Minibinder substitutions against a Bacteroidales demethylase

The site on this Bacteroidales demethylase mixes aromatic and aliphatic side chains with acidic groups and exposed backbone. A binder has to cover the greasy parts while supplying partners for the polar groups it takes away from water. The structures and binding outcomes described here all come from computation, not measurement.

Target sequence: MAKQISRGKFLLIECTAGELMNAVGSDICICDWCGNPFLPSDKGVYIAVLNHWYCWNCFLEWYAGAEWYPEDVDYERKNFEFYAPRFGIKCQ

Starting binder, 93 residues: GKEDKKLISELKKVVQESNLSQVKKAIILKAINKKKPEIVSLVKGGKKNEVVEILKKEIKKQPLSEADVEELESSAEHIILKFMKKLRALLSQ

Predicted structure:
Amino acid sequence: MAKQISRGKFLLIECTAGELMNAVGSDICICDWCGNPFLPSDKGVYIAVLNHWYCWNCFLEWYAGAEWYPEDVDYERKNFEFYAPRFGIKCQ
Amino acid sequence: GKEDKKLISELKKVVQESNLSQVKKAIILKAINKKKPEIVSLVKGGKKNEVVEILKKEIKKQPLSEADVEELESSAEHIILKFMKKLRALLSQ
């Protein structure tokens, strides 16, 4: 079950590849960090500021070096507000 | 292979070290992922300018302002220069 998670100031949705595929209407899920395809049961994170899904290990690698910038706020919020309902997550 | 994955991982770390916003970093990271085989081949051949040109082409495909394109293209040049210097230093050990 997809859920919003907290890491710094980023808007993040923990979800399986299958949950992402359903939310975006795609037949495949590719991690945008490593470029590998994944099975529907594989866990990862939709990262609203990037408008990308990363598999869990790649998300951790990305987050370790990631910094949130105020100039990204409108793009991040737009993406999160668009996709959160598709994951069954309420936007405030 | 395994060596190619490490090479790409090191390049992505240099992108993360840049001063670009996360949105702009993602544009370069996506270009690297899309053109991974070409970039690996060119890096192994020491052809930094050709790697930069691949990234510039992918950046120009994005719906960006002229100023953002120029910023990303300049950043791509610095990233590749820094990466090739790191790679050369590692190979000299």

The binder meets the target mainly through its second helix and the loop before it, with some help from its first helix. Substitutions always refer to the binder, and each variant is built on the current lead.

A26G removes a methyl group in helix 2 that rests against target L50. The model says this strengthens the interface, and the variant becomes the current lead. Glycine only grazes target L50 and H52, so the benefit may come from letting the helix sit closer.

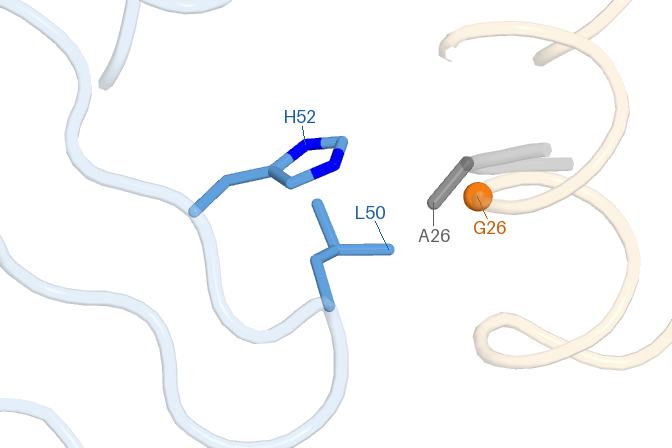
A26G beside target L50 and H52, with the old side chain gray, the new one orange and target residues blue. In every panel, a dashed line is a polar contact in that particular model; the discussion ignores those that don't recur across predictions.

S21Q lengthens a loop serine that lies against target Y69 and E71 and hydrogen-bonds to D72. Were the binder to take it on, the predicted result would be a large loss of binding. No reliable bound arrangement emerges. Glutamine is probably too long to reproduce the serine's close hydrogen bond.

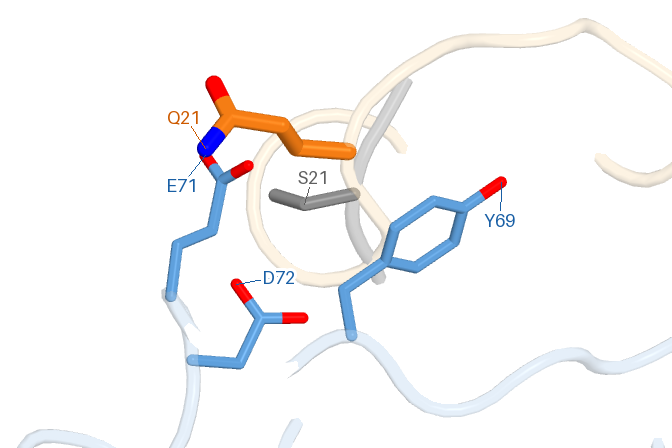
S21Q laid onto the earlier design's pose, with target Y69, E71 and D72.

K25L replaces a helix 2 lysine that only brushes target Y69. In predicted binding against the current lead, the advantage goes to the lead by a wide margin. The model cannot place the variant with confidence, which so faint an original contact does not explain.

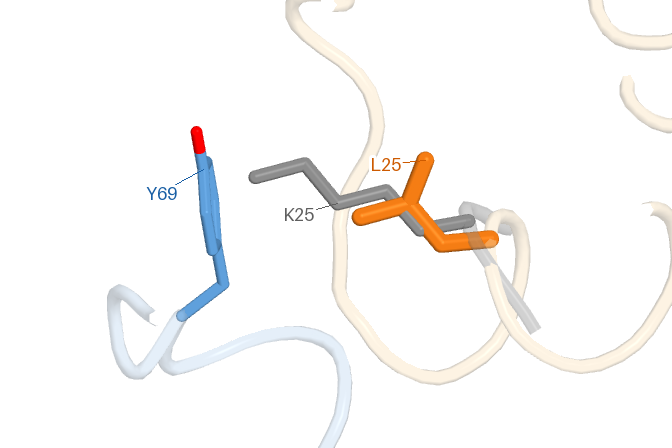
K25L beside target Y69.

Consider L20I/K25E, which changes two residues at the fringe of target Y69. The pair tends to worsen predicted binding. Binder I20 stays near that tyrosine, E25 grazes target W33 and W62, and the binder's G26 backbone gains a hydrogen bond to target H52. Reversing a charge near an acidic surface may be costly, though its effect is not isolated.

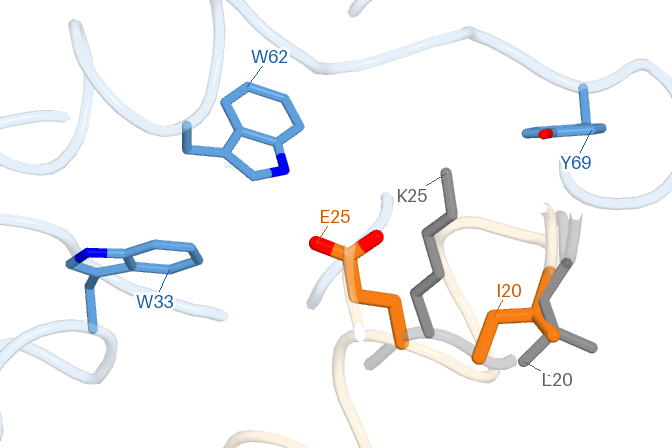
L20I/K25E with target W33, W62 and Y69.

Q22E/G26A/N33Q alters three helix 2 positions. Binder Q22 contacts target F10, V49 and W62 and hydrogen-bonds to W62, the E67 backbone and, through its own backbone, D72; binder G26 and N33 touch the target only lightly. The variant's predicted affinity trails that of the current lead. Glutamate keeps the hydrogen bonds but trades target F10 and V49 for A66 and Y69, while binder Q33 makes little contact. Restoring the previously disfavored alanine against target L50 plausibly contributes.

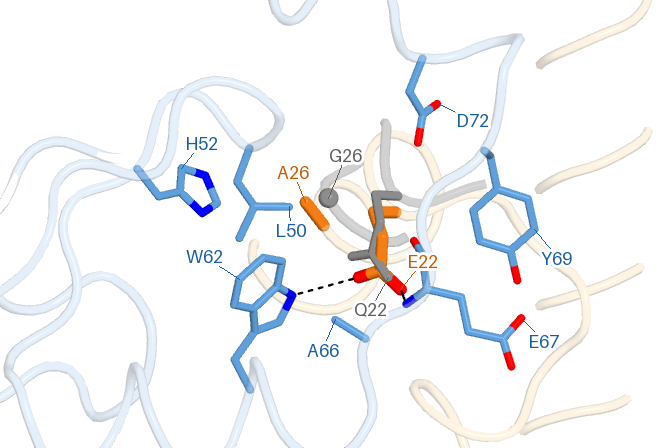
Q22E and G26A with target L50, H52, W62, E67 and D72.

Q22Y/K25I/N33K puts a ring in place of that well-connected glutamine and changes two residues that skim target Y69, D32 and W33. The model says this greatly weakens the interface, and it finds no dependable pose. Tyrosine may crowd the glutamine's niche, but the lysine at 25 is also gone, so blame cannot be assigned.

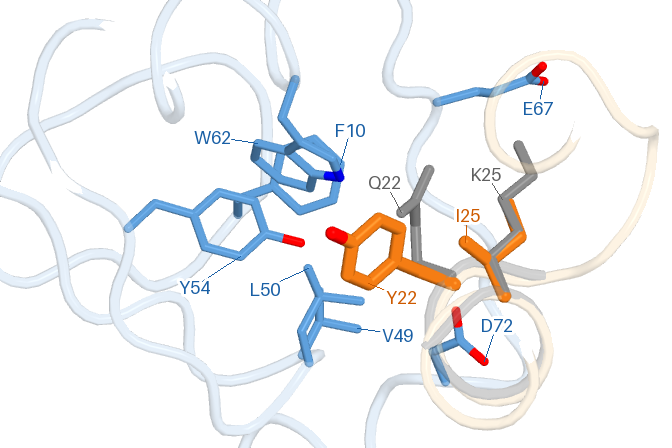
Q22Y and K25I laid onto the earlier design's pose, with target F10, V49, W62, E67 and D72.

N19Q/S21V changes a loop asparagine at the edge of target Y69 and the serine bonded to target D72. Adopting both would bring a severe loss of predicted binding. The docking becomes uncertain. Valine has no hydroxyl to offer the aspartate, a likely cause, although N19Q is not tested alone.

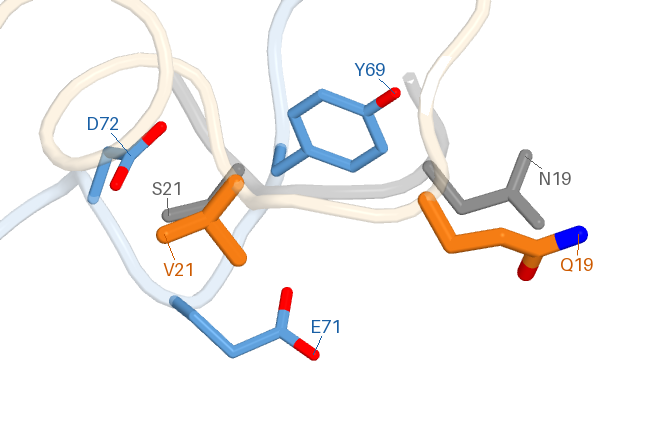
N19Q/S21V with target Y69, E71 and D72.

V23F enlarges a valine that sits against target D72 and Y75 and hydrogen-bonds to D72 through its backbone. Against the current lead, predicted binding is roughly a tie, and the valine stays. Phenylalanine keeps the backbone bond and the target Y75 contact but no longer packs against D72. The extra surface apparently buys nothing.

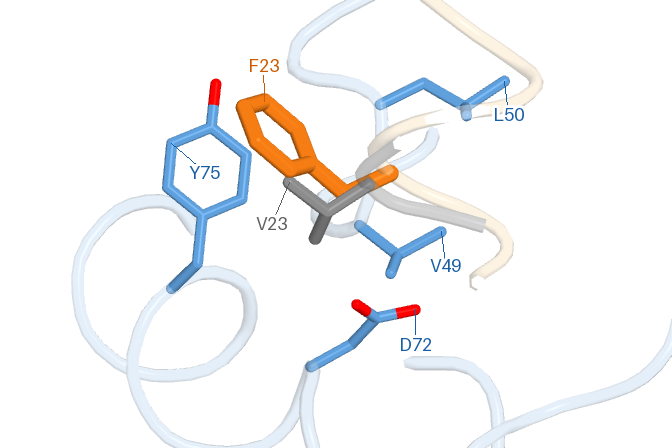
V23F with target V49, L50, D72 and Y75.

Consider V23A, which shrinks the same valine against target D72 and Y75. It improves predicted binding greatly and becomes the current lead. Alanine retains the valine's contacts. Elsewhere, binder K12 gains a hydrogen bond to the target D32 backbone, and binder G26 and L29 engage target H52, although binder Q16 loses its bond to the target W62 backbone. A small residue that favors helices may let the whole segment seat better.

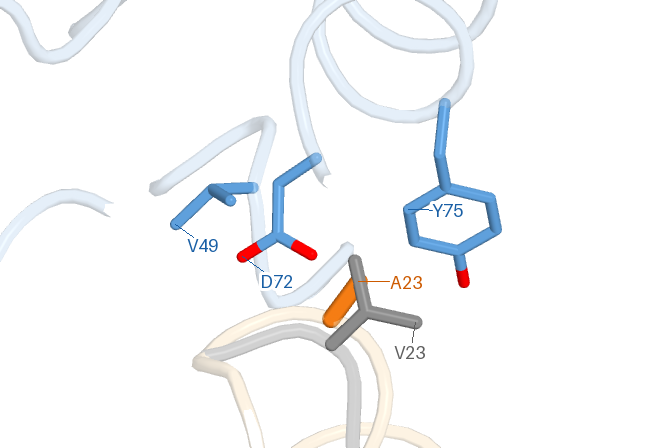
V23A with target V49, D72 and Y75.

Q22E, now alone, puts a charge on the glutamine lying against target V49, W62 and Y69. Its predicted affinity about equals that of the current lead, which is retained. Glutamate keeps the hydrogen bonds to target W62 and D72 but loses the one to the E67 backbone. Matching the glutamine's length and shape may be enough here.

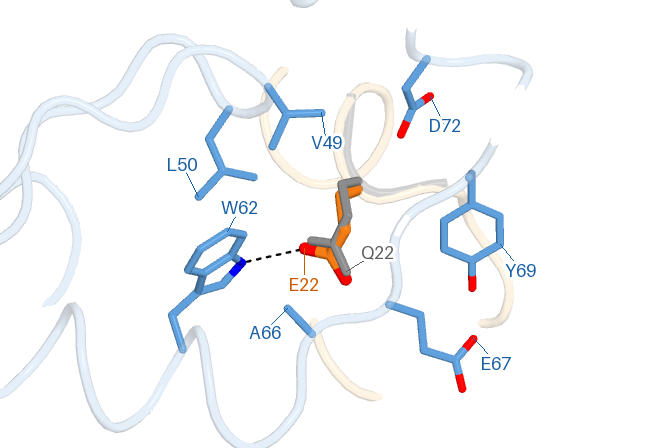
Q22E with target V49, W62, A66, E67, Y69 and D72.

Q22N/K30V shortens that glutamine and removes a lysine that hydrogen-bonds to the backbone of target N51. The model says the pair weakens the interface. Asparagine keeps the bonds to target E67 and D72 but no longer reaches W62, and valine leans on target H52 without replacing the lysine's bond. Either loss could matter.

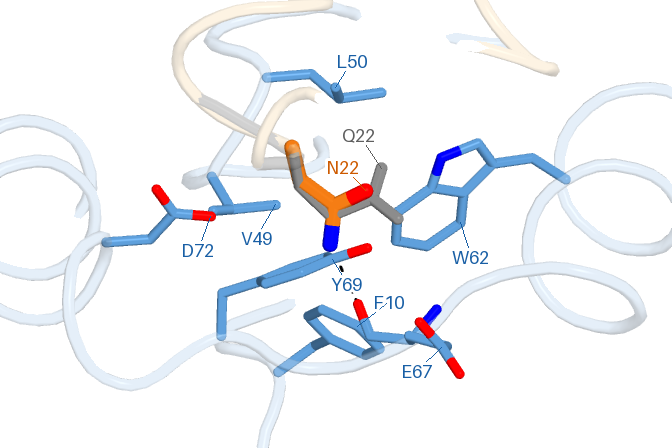
Q22N with target V49, W62, E67, Y69 and D72.

G26V adds a branched side chain where the binder's backbone hydrogen-bonds to target H52. Were the binder to accept it, predicted binding would fall sharply. Valine contacts target L50 and H52, but the backbone bond disappears, along with several contacts made by binder K12, A23 and L29. It probably props the helix away from the surface.

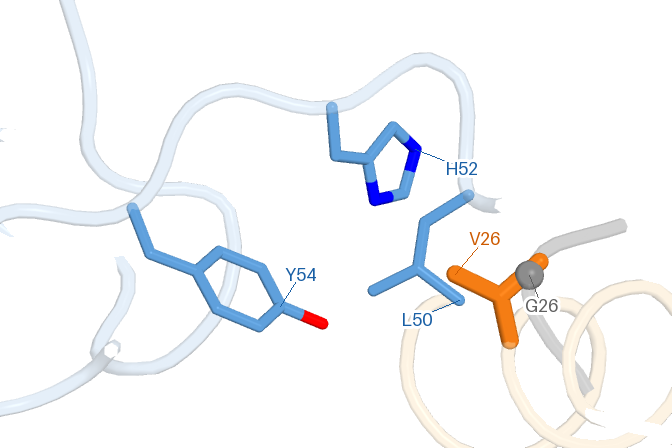
G26V with target L50, H52 and Y54.

Q22D places a short acid at the position that bonds to target W62 and E67. In predicted binding, the current lead comes out far ahead. Both bonds are lost, and the new carboxylate lies close to target D72. Repulsion is a likely reason, which the longer glutamate may escape by carrying its charge farther out.

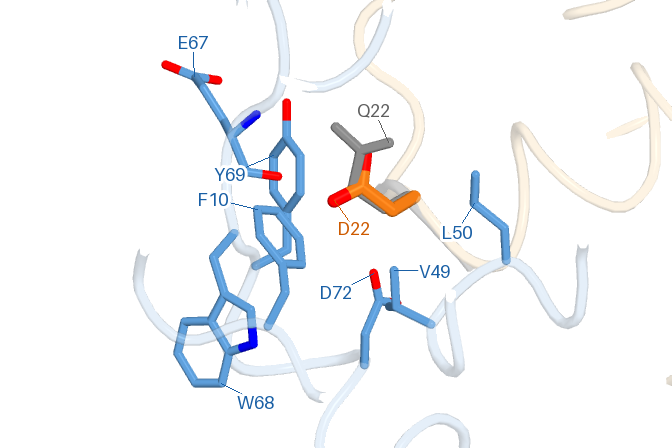
Q22D with target V49, E67, Y69 and D72.

Consider Q22D/A23K, which makes the same change and also replaces the alanine against target D72 and Y75. Predicted binding is much worse, with no convincing complex. A neighboring positive charge evidently fails to rescue the aspartate, though lysine's own effect is unknown.

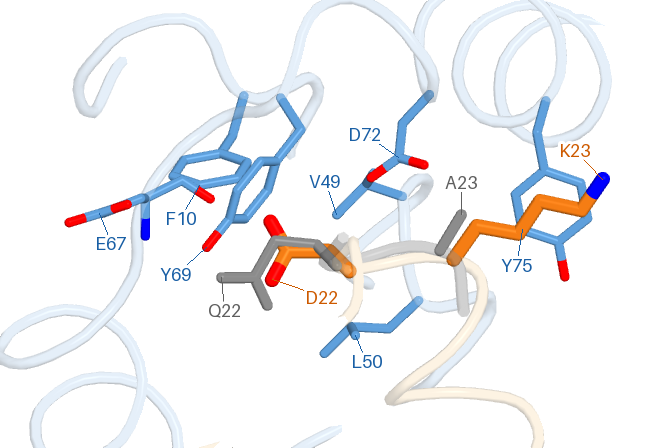
Q22D/A23K with target V49, E67, Y69, D72 and Y75.

G26M puts a long, flexible side chain on the glycine bonded to target H52. Its predicted affinity falls short of the current lead's. Methionine contacts target L50 and H52, but the backbone bond goes, and binder K12 and L29 stop packing against target W33. A new bond from binder N33 to target D32 does not compensate. Flexibility may explain why methionine costs less than valine.

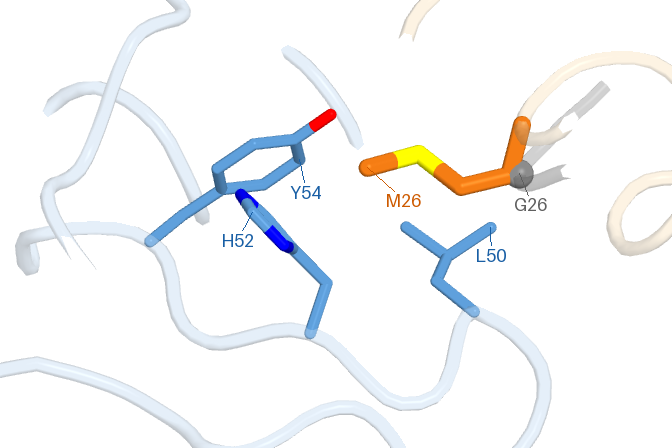
G26M with target L50, H52 and Y54.

L29Q makes a polar residue of the leucine touching target W33 and H52. The model says the interface stays about as strong, so the leucine is kept. Glutamine still lies against target W33 and adds a hydrogen bond to Y54, perhaps offsetting the lost H52 contact.

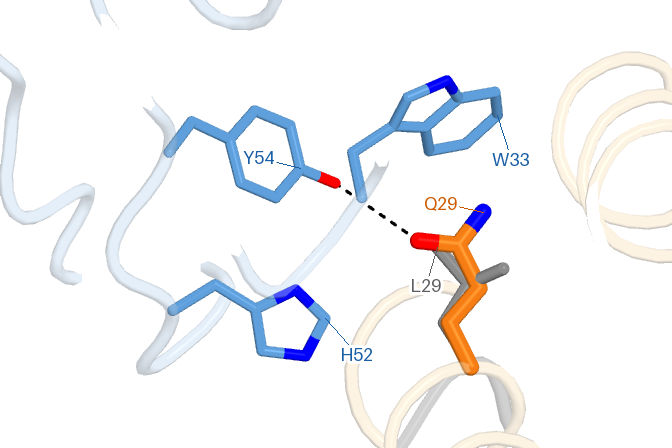
L29Q with target W33, H52 and Y54.

S21D/G26F replaces the serine bonded to target D72 and the glycine bonded to target H52. Taking on both would mean a large predicted loss of binding. No trustworthy pose results. An acid beside target E71 and D72, or a ring where the helix approaches closely, could each be responsible.

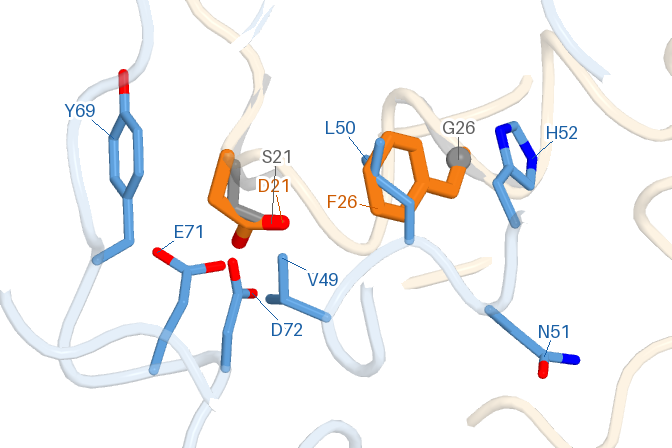
S21D/G26F laid onto the earlier design's pose, with target L50, H52, E71 and D72.

S9L/Q22N changes a helix 1 serine with no lasting target contact and shortens the glutamine bonded to target W62 and E67. Against the current lead, the predicted advantage goes to the variant, which takes its place. Leucine packs against target W33, while asparagine again gives up W62 and keeps E67 and D72. The added hydrophobic contact is a plausible source of the gain, but neither substitution is tested alone.

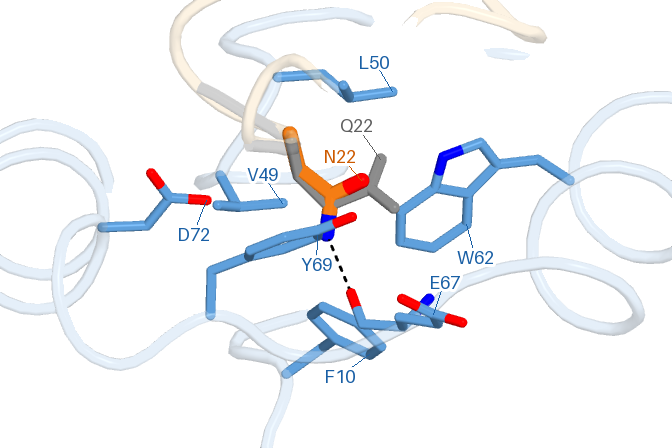
Q22N with target V49, W62, E67, Y69 and D72.

Consider K60R/L72M/S92A, at positions in binder helices 3 and 4 that make no persistent contact with the target. Together they improve predicted binding and are carried forward. The new residues make no lasting contact either, so the interface does not explain the gain.

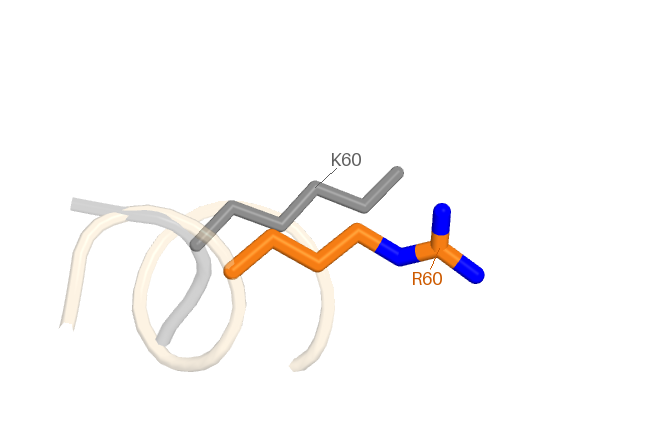
K60R, with no target residue close enough to be drawn.

This last variant is the best design overall, with a confidently modelled interface and far better predicted binding than the start. It carries S9L/Q22N/V23A/G26A's reverse at 26, that is A26G, together with K60R/L72M/S92A.

Final sequence: GKEDKKLILELKKVVQESNLSNAKKGIILKAINKKKPEIVSLVKGGKKNEVVEILKKEIRKQPLSEADVEEMESSAEHIILKFMKKLRALLAQ

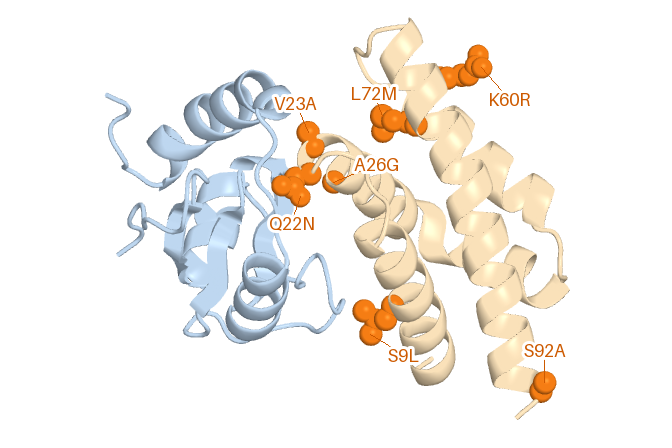
The final complex, with the target pale blue, the binder pale orange and side chains that differ from the start as orange spheres.

The predictions favor a close fit between the start of binder helix 2 and the target. Around target D72, that means serine at binder 21, backbone hydrogen bonds from 22 and 23, and alanine at 23. Position 22 accommodates glutamine or glutamate, and asparagine when accompanied by S9L. Glycine is preferred at 26, facing target L50 and H52.

Target W33 is covered by binder L9, K12 and L29, with glutamine also tolerated at 29. Binder K24 forms a salt bridge with target E71, and K30 bonds to the target N51 backbone, though neither is varied alone. The predictions argue against any side chain tried at binder 26, aspartate at 22, and replacing S21 or K25, since every variant that changes either of those two is computed to bind more weakly.